A nanobody against a helical face of a Rathayibacter DUF6966 protein

A glutamate on one helix of the target, a DUF6966 domain-containing protein from Rathayibacter, meets three consecutive side chains of the starting nanobody. Around it lies a helical surface that mixes acidic residues with leucines. All structures and outcomes here are computed by a prediction model, not measured.

Target sequence: MSIDIMRETLRSLEELFISGKDNFWASVMHSLLNELDASLHPEDISNLSRKIIHMYGGMGTFGDAIIYSNGKYPRELNNDLSLLRTQLYKIANHLA

Starting nanobody: QVQLVESGGGLVQAGDSLRLSCAASGLDFYRYVMGWFRQAPGREREFVASIRWSGRSTYGTDSVKGRFAISRDNAKNTMYLQMNSLKPEDTAVYYCAARSLVSLTLEYSYWGQGTQVTVSS

Predicted structure:
């Protein structure tokens, strides 16, 4: 259940970044999904979760990522990003 | 304001194919995971398939995965379920459903009224 929520959250983030044409963060979400799907042991999940938590540090990190599309700040996409980012942090802390 | 309208149901023979459609309105289609559910008389509603706006799909059982194919046309706000090699066990009311991409519970929020599929042996 918790791992399923992490997977769905990461997929939603990937799709959101693709929709907003942010190839860097879309590729980061894709890579995390691949790591999650390759996880065989509980410690793999815990390690991945700690890696995700570390992404939320400081200016210029995932915690501060903003979607710009066509030179604009699409408010709806960034509201969705904020919700999904909060959910990912919660689930990663639960699984760490 | 959100409407999901199923169509394409009917009476068919075992082994036949049928294509269901779900027309969606009143929502920003690309922000939703779309799904098909079915309910046979006296049984609980069961998950059939879902599809994300990206085209990634999930199926409820191996029996369905081998015979059914879910798809979506984001330009037309329409989702489809291609049902091949139909069996009497597939007889049910089929429901279109939608859940937000950002849903925290993975539960579906919007539901259609259903379309009847009857497969005679």
């Amino acid at each position: 259940m918790s791992i399923d929520i992490m997977r769905e959250t990461l997929r939603s983030l990937e799709e959101l970044f693709i929709s907003g044409k942010d190839n860097f963060w879309a590729s980061v979400m894709h890579s995390l999904l691949n790591e999650l799907d390759a996880s065989l042991h509980p410690e793999d999940i815990s390690n991945l979760s700690r890696k995700i938590i570390h992404m939320y540090g400081g200016m210029g990190t995932f915690g501060d990522a903003i979607i710009y599309s066509n030179g604009k700040y699409p408010r709806e996409l960034n509201n969705d990003l904020s919700l999904l980012r909060t959910q990912l942090y919660k689930i990663a802390n639960h699984l760490a | 304001q959100v409407q999901l309208v199923e169509s394409g149901g009917g009476l068919v023979q075992a082994g036949d194919s049928l294509r269901l459609s779900c027309a969606a309105s009143g929502l920003d289609f690309y922000r939703y995971v779309m799904g098909w559910f079915r309910q046979a008389p006296g049984r609980e509603r069961e998950f059939v398939a879902s599809i994300r706006w990206s085209g990634r799909s999930t199926y409820g059982t191996d029996s369905v995965k081998g015979r059914f194919a879910i798809s979506r046309d984001n330009a037309k706000n329409t989702m489809y379920l291609q049902m091949n090699s139909l069996k009497p066990e597939d007889t049910a009311v089929y429901y279109c459903a939608a859940r937000s991409l950002v849903s925290l519970t993975l539960e579906y929020s919007y539901w259609g009224q259903g379309t009847q599929v009857t497969v005679s042996s």

Numbering runs sequentially along each chain, without an antibody scheme. That glutamate is the target's E15, and the binder's CDR2 surrounds it with R52, W53 and S54. CDR1 reaches the target's D80, while CDR3 spans from E8 and S12 to L84 and Q87. Every substitution below is in the binder and is made on the running best.

L106I changes a CDR3 leucine that rests against the target's E8. Predicted affinity is lower, and the leucine stays. The model cannot place this mutant with confidence, so there are no new contacts to read. Isoleucine branches closer to the backbone and may fit less well against the helix.

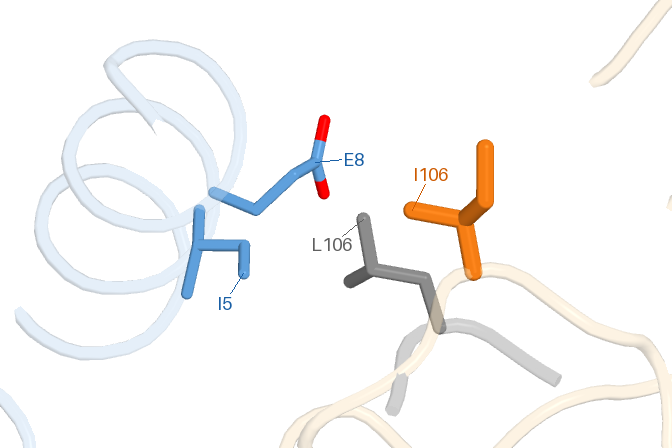
L106I beside target I5 and E8, with the old side chain gray, the new one orange and target residues blue, as in all the close-ups. These views use one predicted model apiece and draw its polar contacts as dashes; a bond that most other predictions lack is treated as absent in the text.

L104P replaces a CDR3 leucine lying against the target's Q87. The mutant scores far above the starting design and becomes the running best. Proline only grazes I5 and Q87, but the binder's L101 gains contact with the target's L84. Since proline restricts the backbone, the benefit probably comes from shaping the loop.

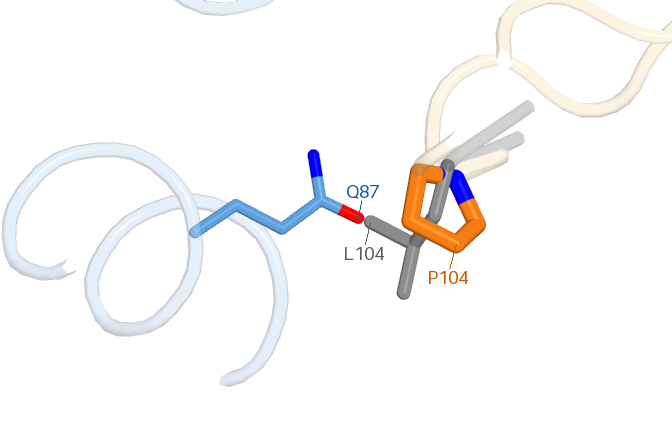
L104P with target Q87.

Next door in CDR3, S103D alters a serine that just brushes the target's Q87. The substitution is computed to be strongly unfavorable and is dropped. No reliable pose emerges. A carboxylate may be unwelcome near this acidic surface, though the serine's scant contact explains little.

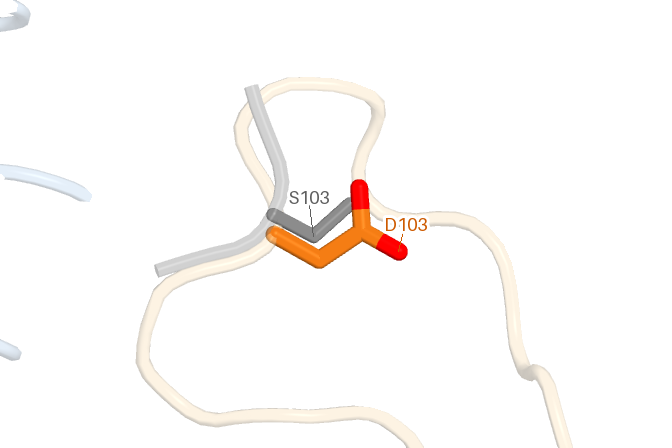
S103D, with no target residue near enough to be drawn.

L101Q concerns a CDR3 leucine that touches the target's S12 and L84 and hydrogen-bonds to S12 through a backbone interaction. Predicted affinity is essentially unchanged, and leucine is retained. Glutamine keeps the hydrogen bond and loses the packing, suggesting that leucine's side chain contributes only modestly.

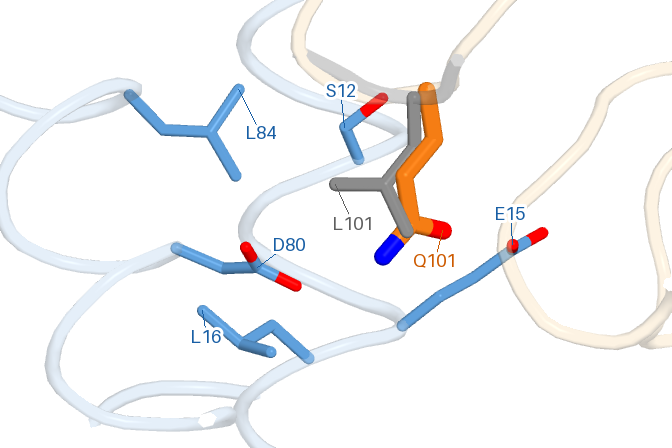
L101Q among target S12, E15, L16, D80 and L84.

R52H takes out a CDR2 arginine that forms salt bridges with the target's E8 and E15, hydrogen-bonds to S12, and lies against R11 and E15. It scores far below the running best, and R52 stays. The complex is no longer confidently modelled. Histidine, shorter and mostly neutral, presumably cannot link the two glutamates.

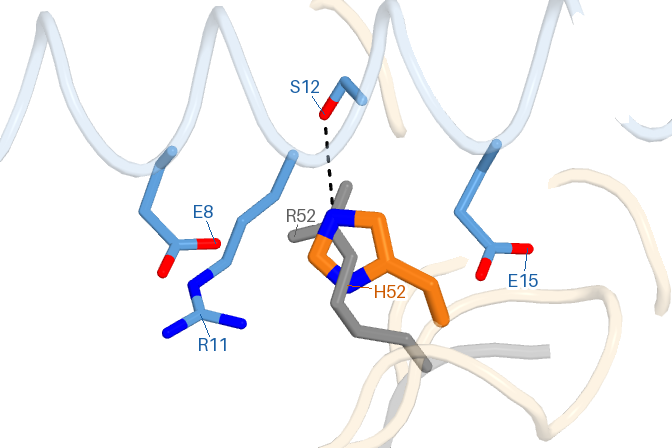
R52H with target E8, R11, S12 and E15.

L106F revisits the CDR3 leucine, which in the running best sits against the target's D4, I5 and E8. Predicted affinity is much lower, so the mutant is set aside. It has no trustworthy pose. With both isoleucine and phenylalanine faring worse, the spot seems to select for leucine's shape as well as its hydrophobicity.

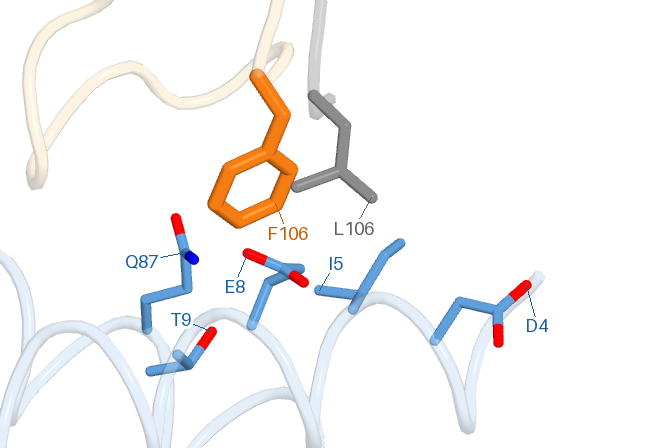
L106F near target D4, I5, E8, T9 and Q87.

S103R puts a long, positive side chain in place of the serine at the edge of the target's Q87. This is computed to be very unfavorable, and serine remains. The placement is again uncertain. Opposite charges both do badly, so charge sign alone is no explanation; the loop may need a small, neutral residue here.

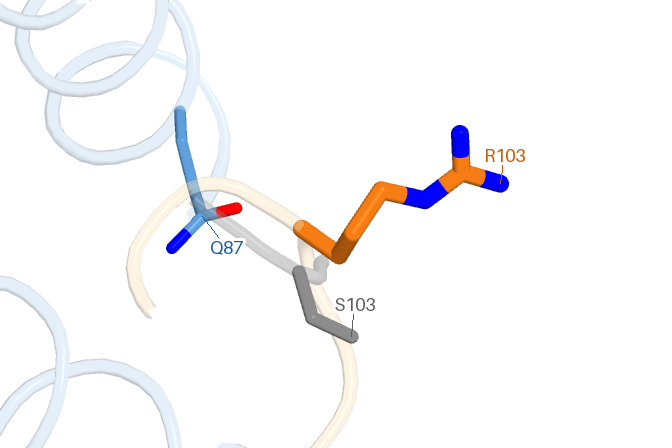
S103R with target Q87.

V102K changes the CDR3 valine nestled against the target's D80, L83 and L84. The mutant scores well below the running best and is discarded. The model finds no convincing arrangement for it. Lysine could in principle pair with D80, but it probably suits the two leucines much less than a compact hydrocarbon does.

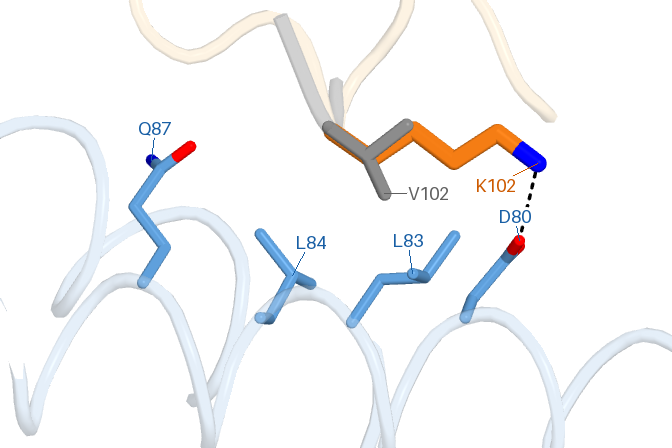
V102K facing target D80, L83, L84 and Q87.

In CDR1, R31L replaces the arginine that forms a salt bridge with the target's D80. Predicted affinity falls sharply, and arginine is kept. No pose can be trusted, but leucine has no way to pair with a carboxylate, and the lost bridge is the likely cost.

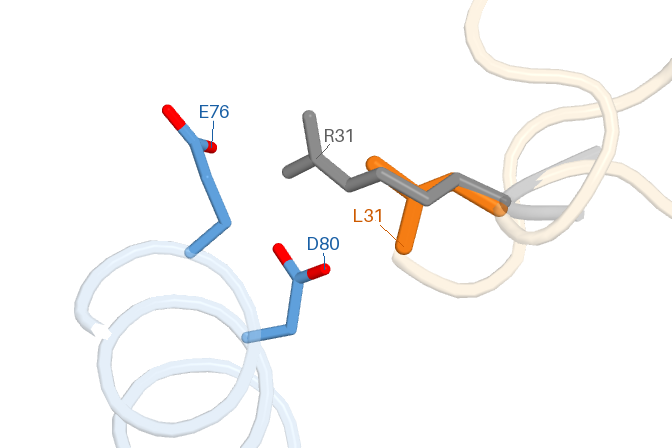
R31L with target E76 and D80.

L101D returns to the leucine that contacts the target's S12 and L84. The substitution is computed to be highly unfavorable and is not carried forward. It yields no confident complex. Neutral glutamine is tolerated here, so the trouble is probably negative charge near the target's E15 and D80.

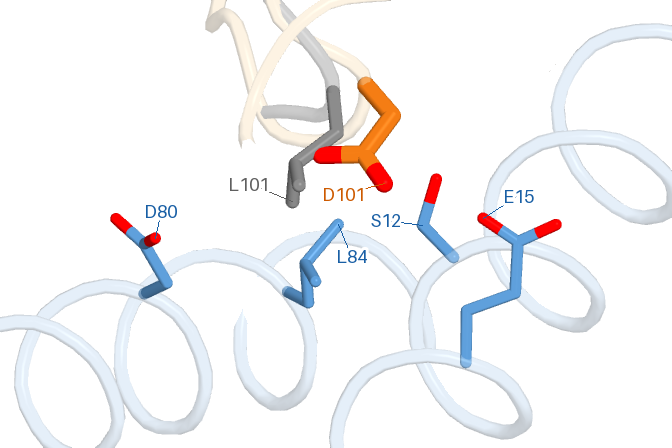
L101D laid onto the earlier design's pose, with target S12, E15, D80 and L84.

R52Y puts an aromatic ring in place of the arginine bridging the target's E8 and E15. It scores below the running best, which keeps R52. Tyrosine hydrogen-bonds to E8 and lies against R11 and E15, but both salt bridges and the bond to S12 disappear. The binder's S54 trades packing on E15 for a backbone hydrogen bond, while L101 loses L84 and L106 loses D4. Tyrosine's reach may explain why it costs less than histidine, though neither replaces the charge.

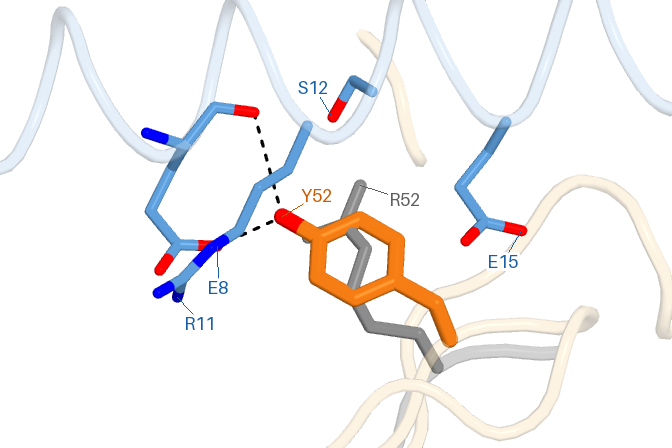
R52Y with target E8, R11, S12 and E15.

R56W changes a CDR2 arginine that lies against the target's R11, bringing two positive charges together. Predicted affinity is higher, and this mutant is the new running best. Tryptophan rests on R11 and E14, and the binder's R52 gains a hydrogen bond to the backbone of E8, although W53 loses S19 and L101 loses L84. The ring plausibly removes repulsion while giving R11 a broad face to lie on.

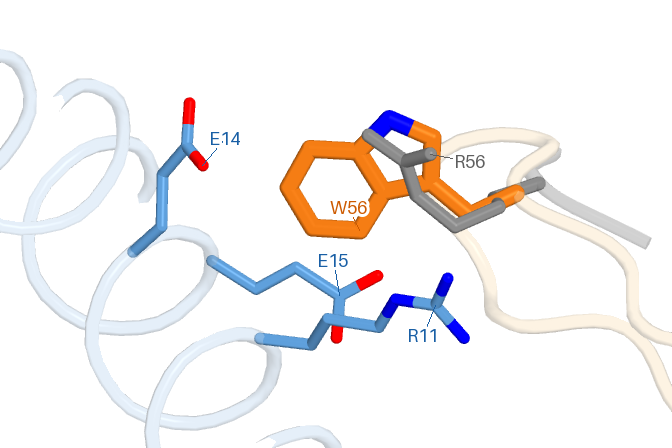
R56W with target R11, E14 and E15.

W56D then exchanges that tryptophan, with its contacts to the target's R11 and E14, for an acid. The mutant scores below the running best, so W56 stays. Aspartate does form a salt bridge with R11. That pair is apparently worth less than the ring's packing, perhaps because E14 and E15 are close by.

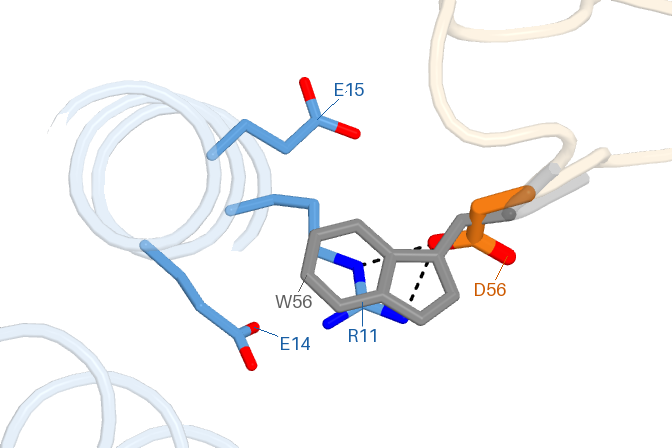
W56D with target R11, E14 and E15.

V102Y enlarges the valine that sits on the target's D80, L83 and L84. Predicted affinity is far lower, and valine is retained. Tyrosine hydrogen-bonds to D80 and still touches D80 and L84, but no longer L83. Taken with lysine, this suggests a site that fits a small nonpolar group better than a long side chain.

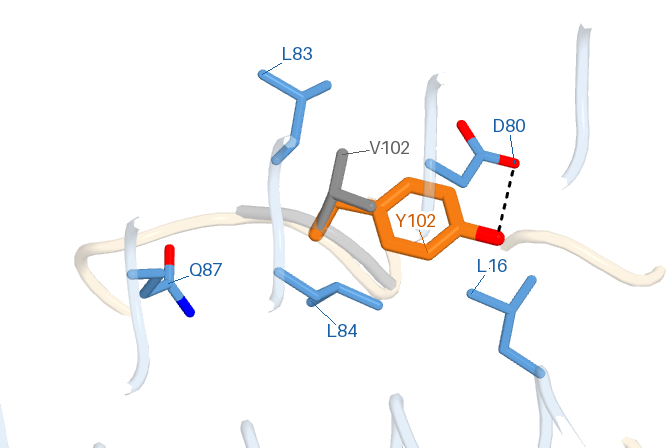
V102Y among target L16, D80, L83, L84 and Q87.

L101W replaces a leucine that now contacts only the target's S12, through packing and the backbone hydrogen bond. It is computed to be strongly favorable and takes over as the running best. Tryptophan keeps both interactions, extends across E15, L16 and L77, and hydrogen-bonds to D80. The binder's Y30 also gains L77, and W53 recovers S19. The indole seems to fill space between the helices that leucine and glutamine leave open, offering D80 a donor where aspartate would repel it.

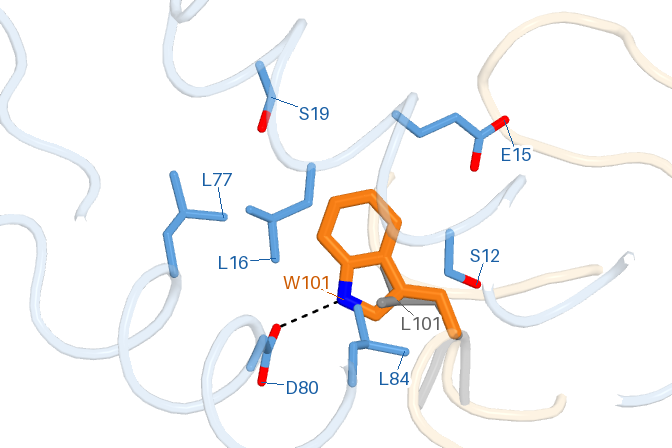
L101W with target S12, E15, L16, S19, L77, D80 and L84.

R31M alters the CDR1 arginine, by now paired with both E76 and D80 of the target. It scores far below the running best and is dropped. The model gives no dependable pose. Methionine keeps much of arginine's length without its charge, so this result and the leucine one both point to the charged tip.

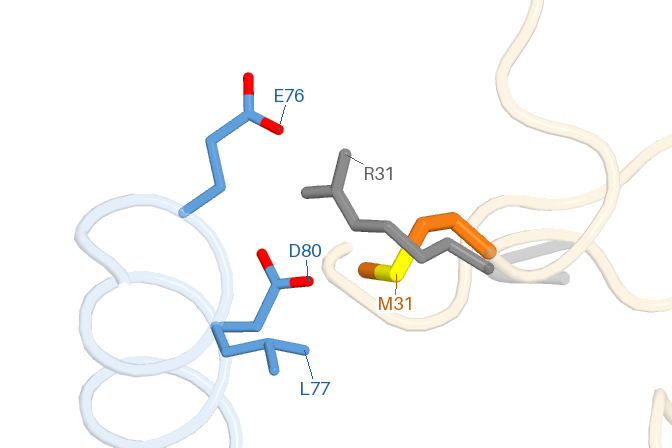
R31M laid onto the earlier design's pose, with target E76, L77 and D80.

S54H changes a CDR2 serine that touches the target's E15 and holds it with both side-chain and backbone hydrogen bonds. Predicted affinity is about level, and serine stays. Histidine loses the side-chain bond, keeps the backbone one, and lies against E15 and I18. The binder's W53 adds a backbone hydrogen bond to E15, and W56 gains contact with E14 and E15. These gains and losses appear to cancel.

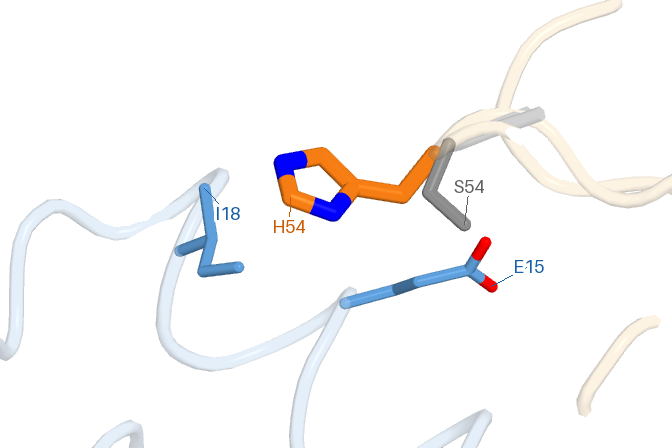
S54H with target E15 and I18.

V102K is tried again, now alongside W56 and W101, with the valine still on the target's D80, L83 and L84. Predicted affinity is much lower, and the running best stands. Lysine forms a salt bridge with D80 and touches L83, but loses L84. The binder's R31 loses its own bridge to D80 and Y30 leaves L77; new contacts from W56 and T58 do not compensate. Lysine appears to compete with R31 while giving up valine's snug fit.

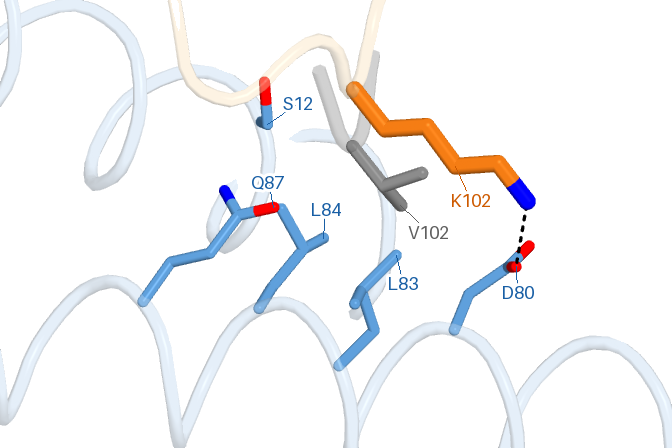
V102K with target S12, D80, L83, L84 and Q87.

R99G removes the CDR3 side chain that forms a salt bridge with the target's E8. The substitution is computed to be very unfavorable, and R99 is kept. No confident structure results. Glycine both deletes the charge and may loosen the loop, and this mutant cannot separate the two effects.

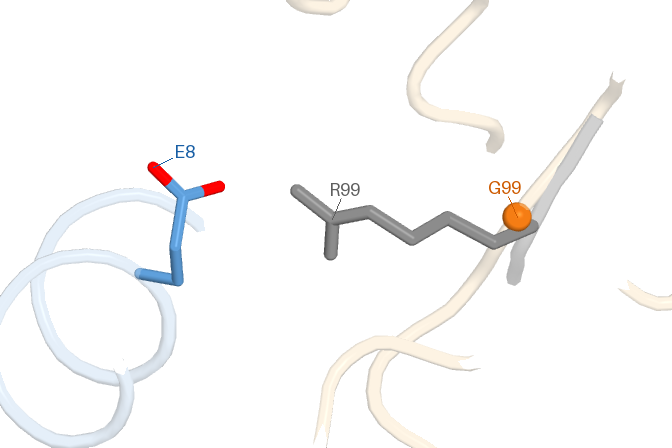
R99G laid onto the earlier design's pose, with target E8.

The best design overall carries R56W+L101W+L104P. It scores far above the starting nanobody, and its interface is predicted with confidence.

Final nanobody: QVQLVESGGGLVQAGDSLRLSCAASGLDFYRYVMGWFRQAPGREREFVASIRWSGWSTYGTDSVKGRFAISRDNAKNTMYLQMNSLKPEDTAVYYCAARSWVSPTLEYSYWGQGTQVTVSS

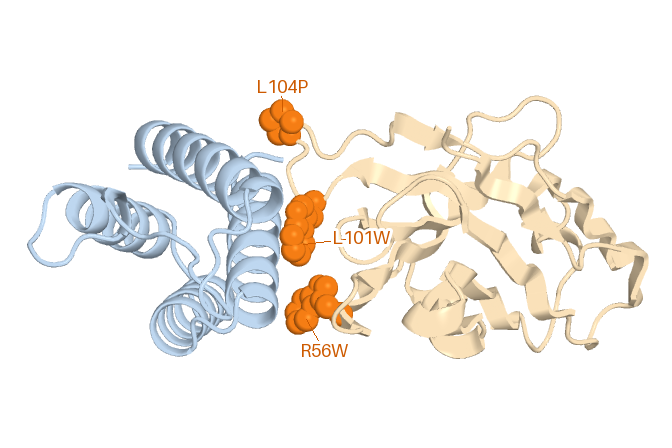
The whole final complex, with the target pale blue, the binder pale orange and the side chains that differ from the start as orange spheres.

The predictions favor a binder that meets this target's acids with arginines: R31 for E76 and D80, R52 for E8 and E15, and R99 for E8. Between the helices they favor tryptophan at binder position 101, covering the target's L16 and L77 and bonding to D80. Beside it, a compact valine at 102 suits the target's L83 and L84, and leucine at 106 suits D4, I5 and E8. Serine at 103 and proline at 104 make little contact and probably serve the loop's shape. In CDR2, tryptophan at 56 is preferred against the target's R11, W53 lies along E15, I18 and S19, and position 54 accepts serine or histidine.

The changes to avoid are neutral replacements for those three arginines, an acid at 101, a charged residue at 56 or 103, long side chains at 102, and isoleucine or phenylalanine at 106. A new salt bridge is not enough to raise predicted affinity on this surface when it comes at the expense of good packing or an existing pair.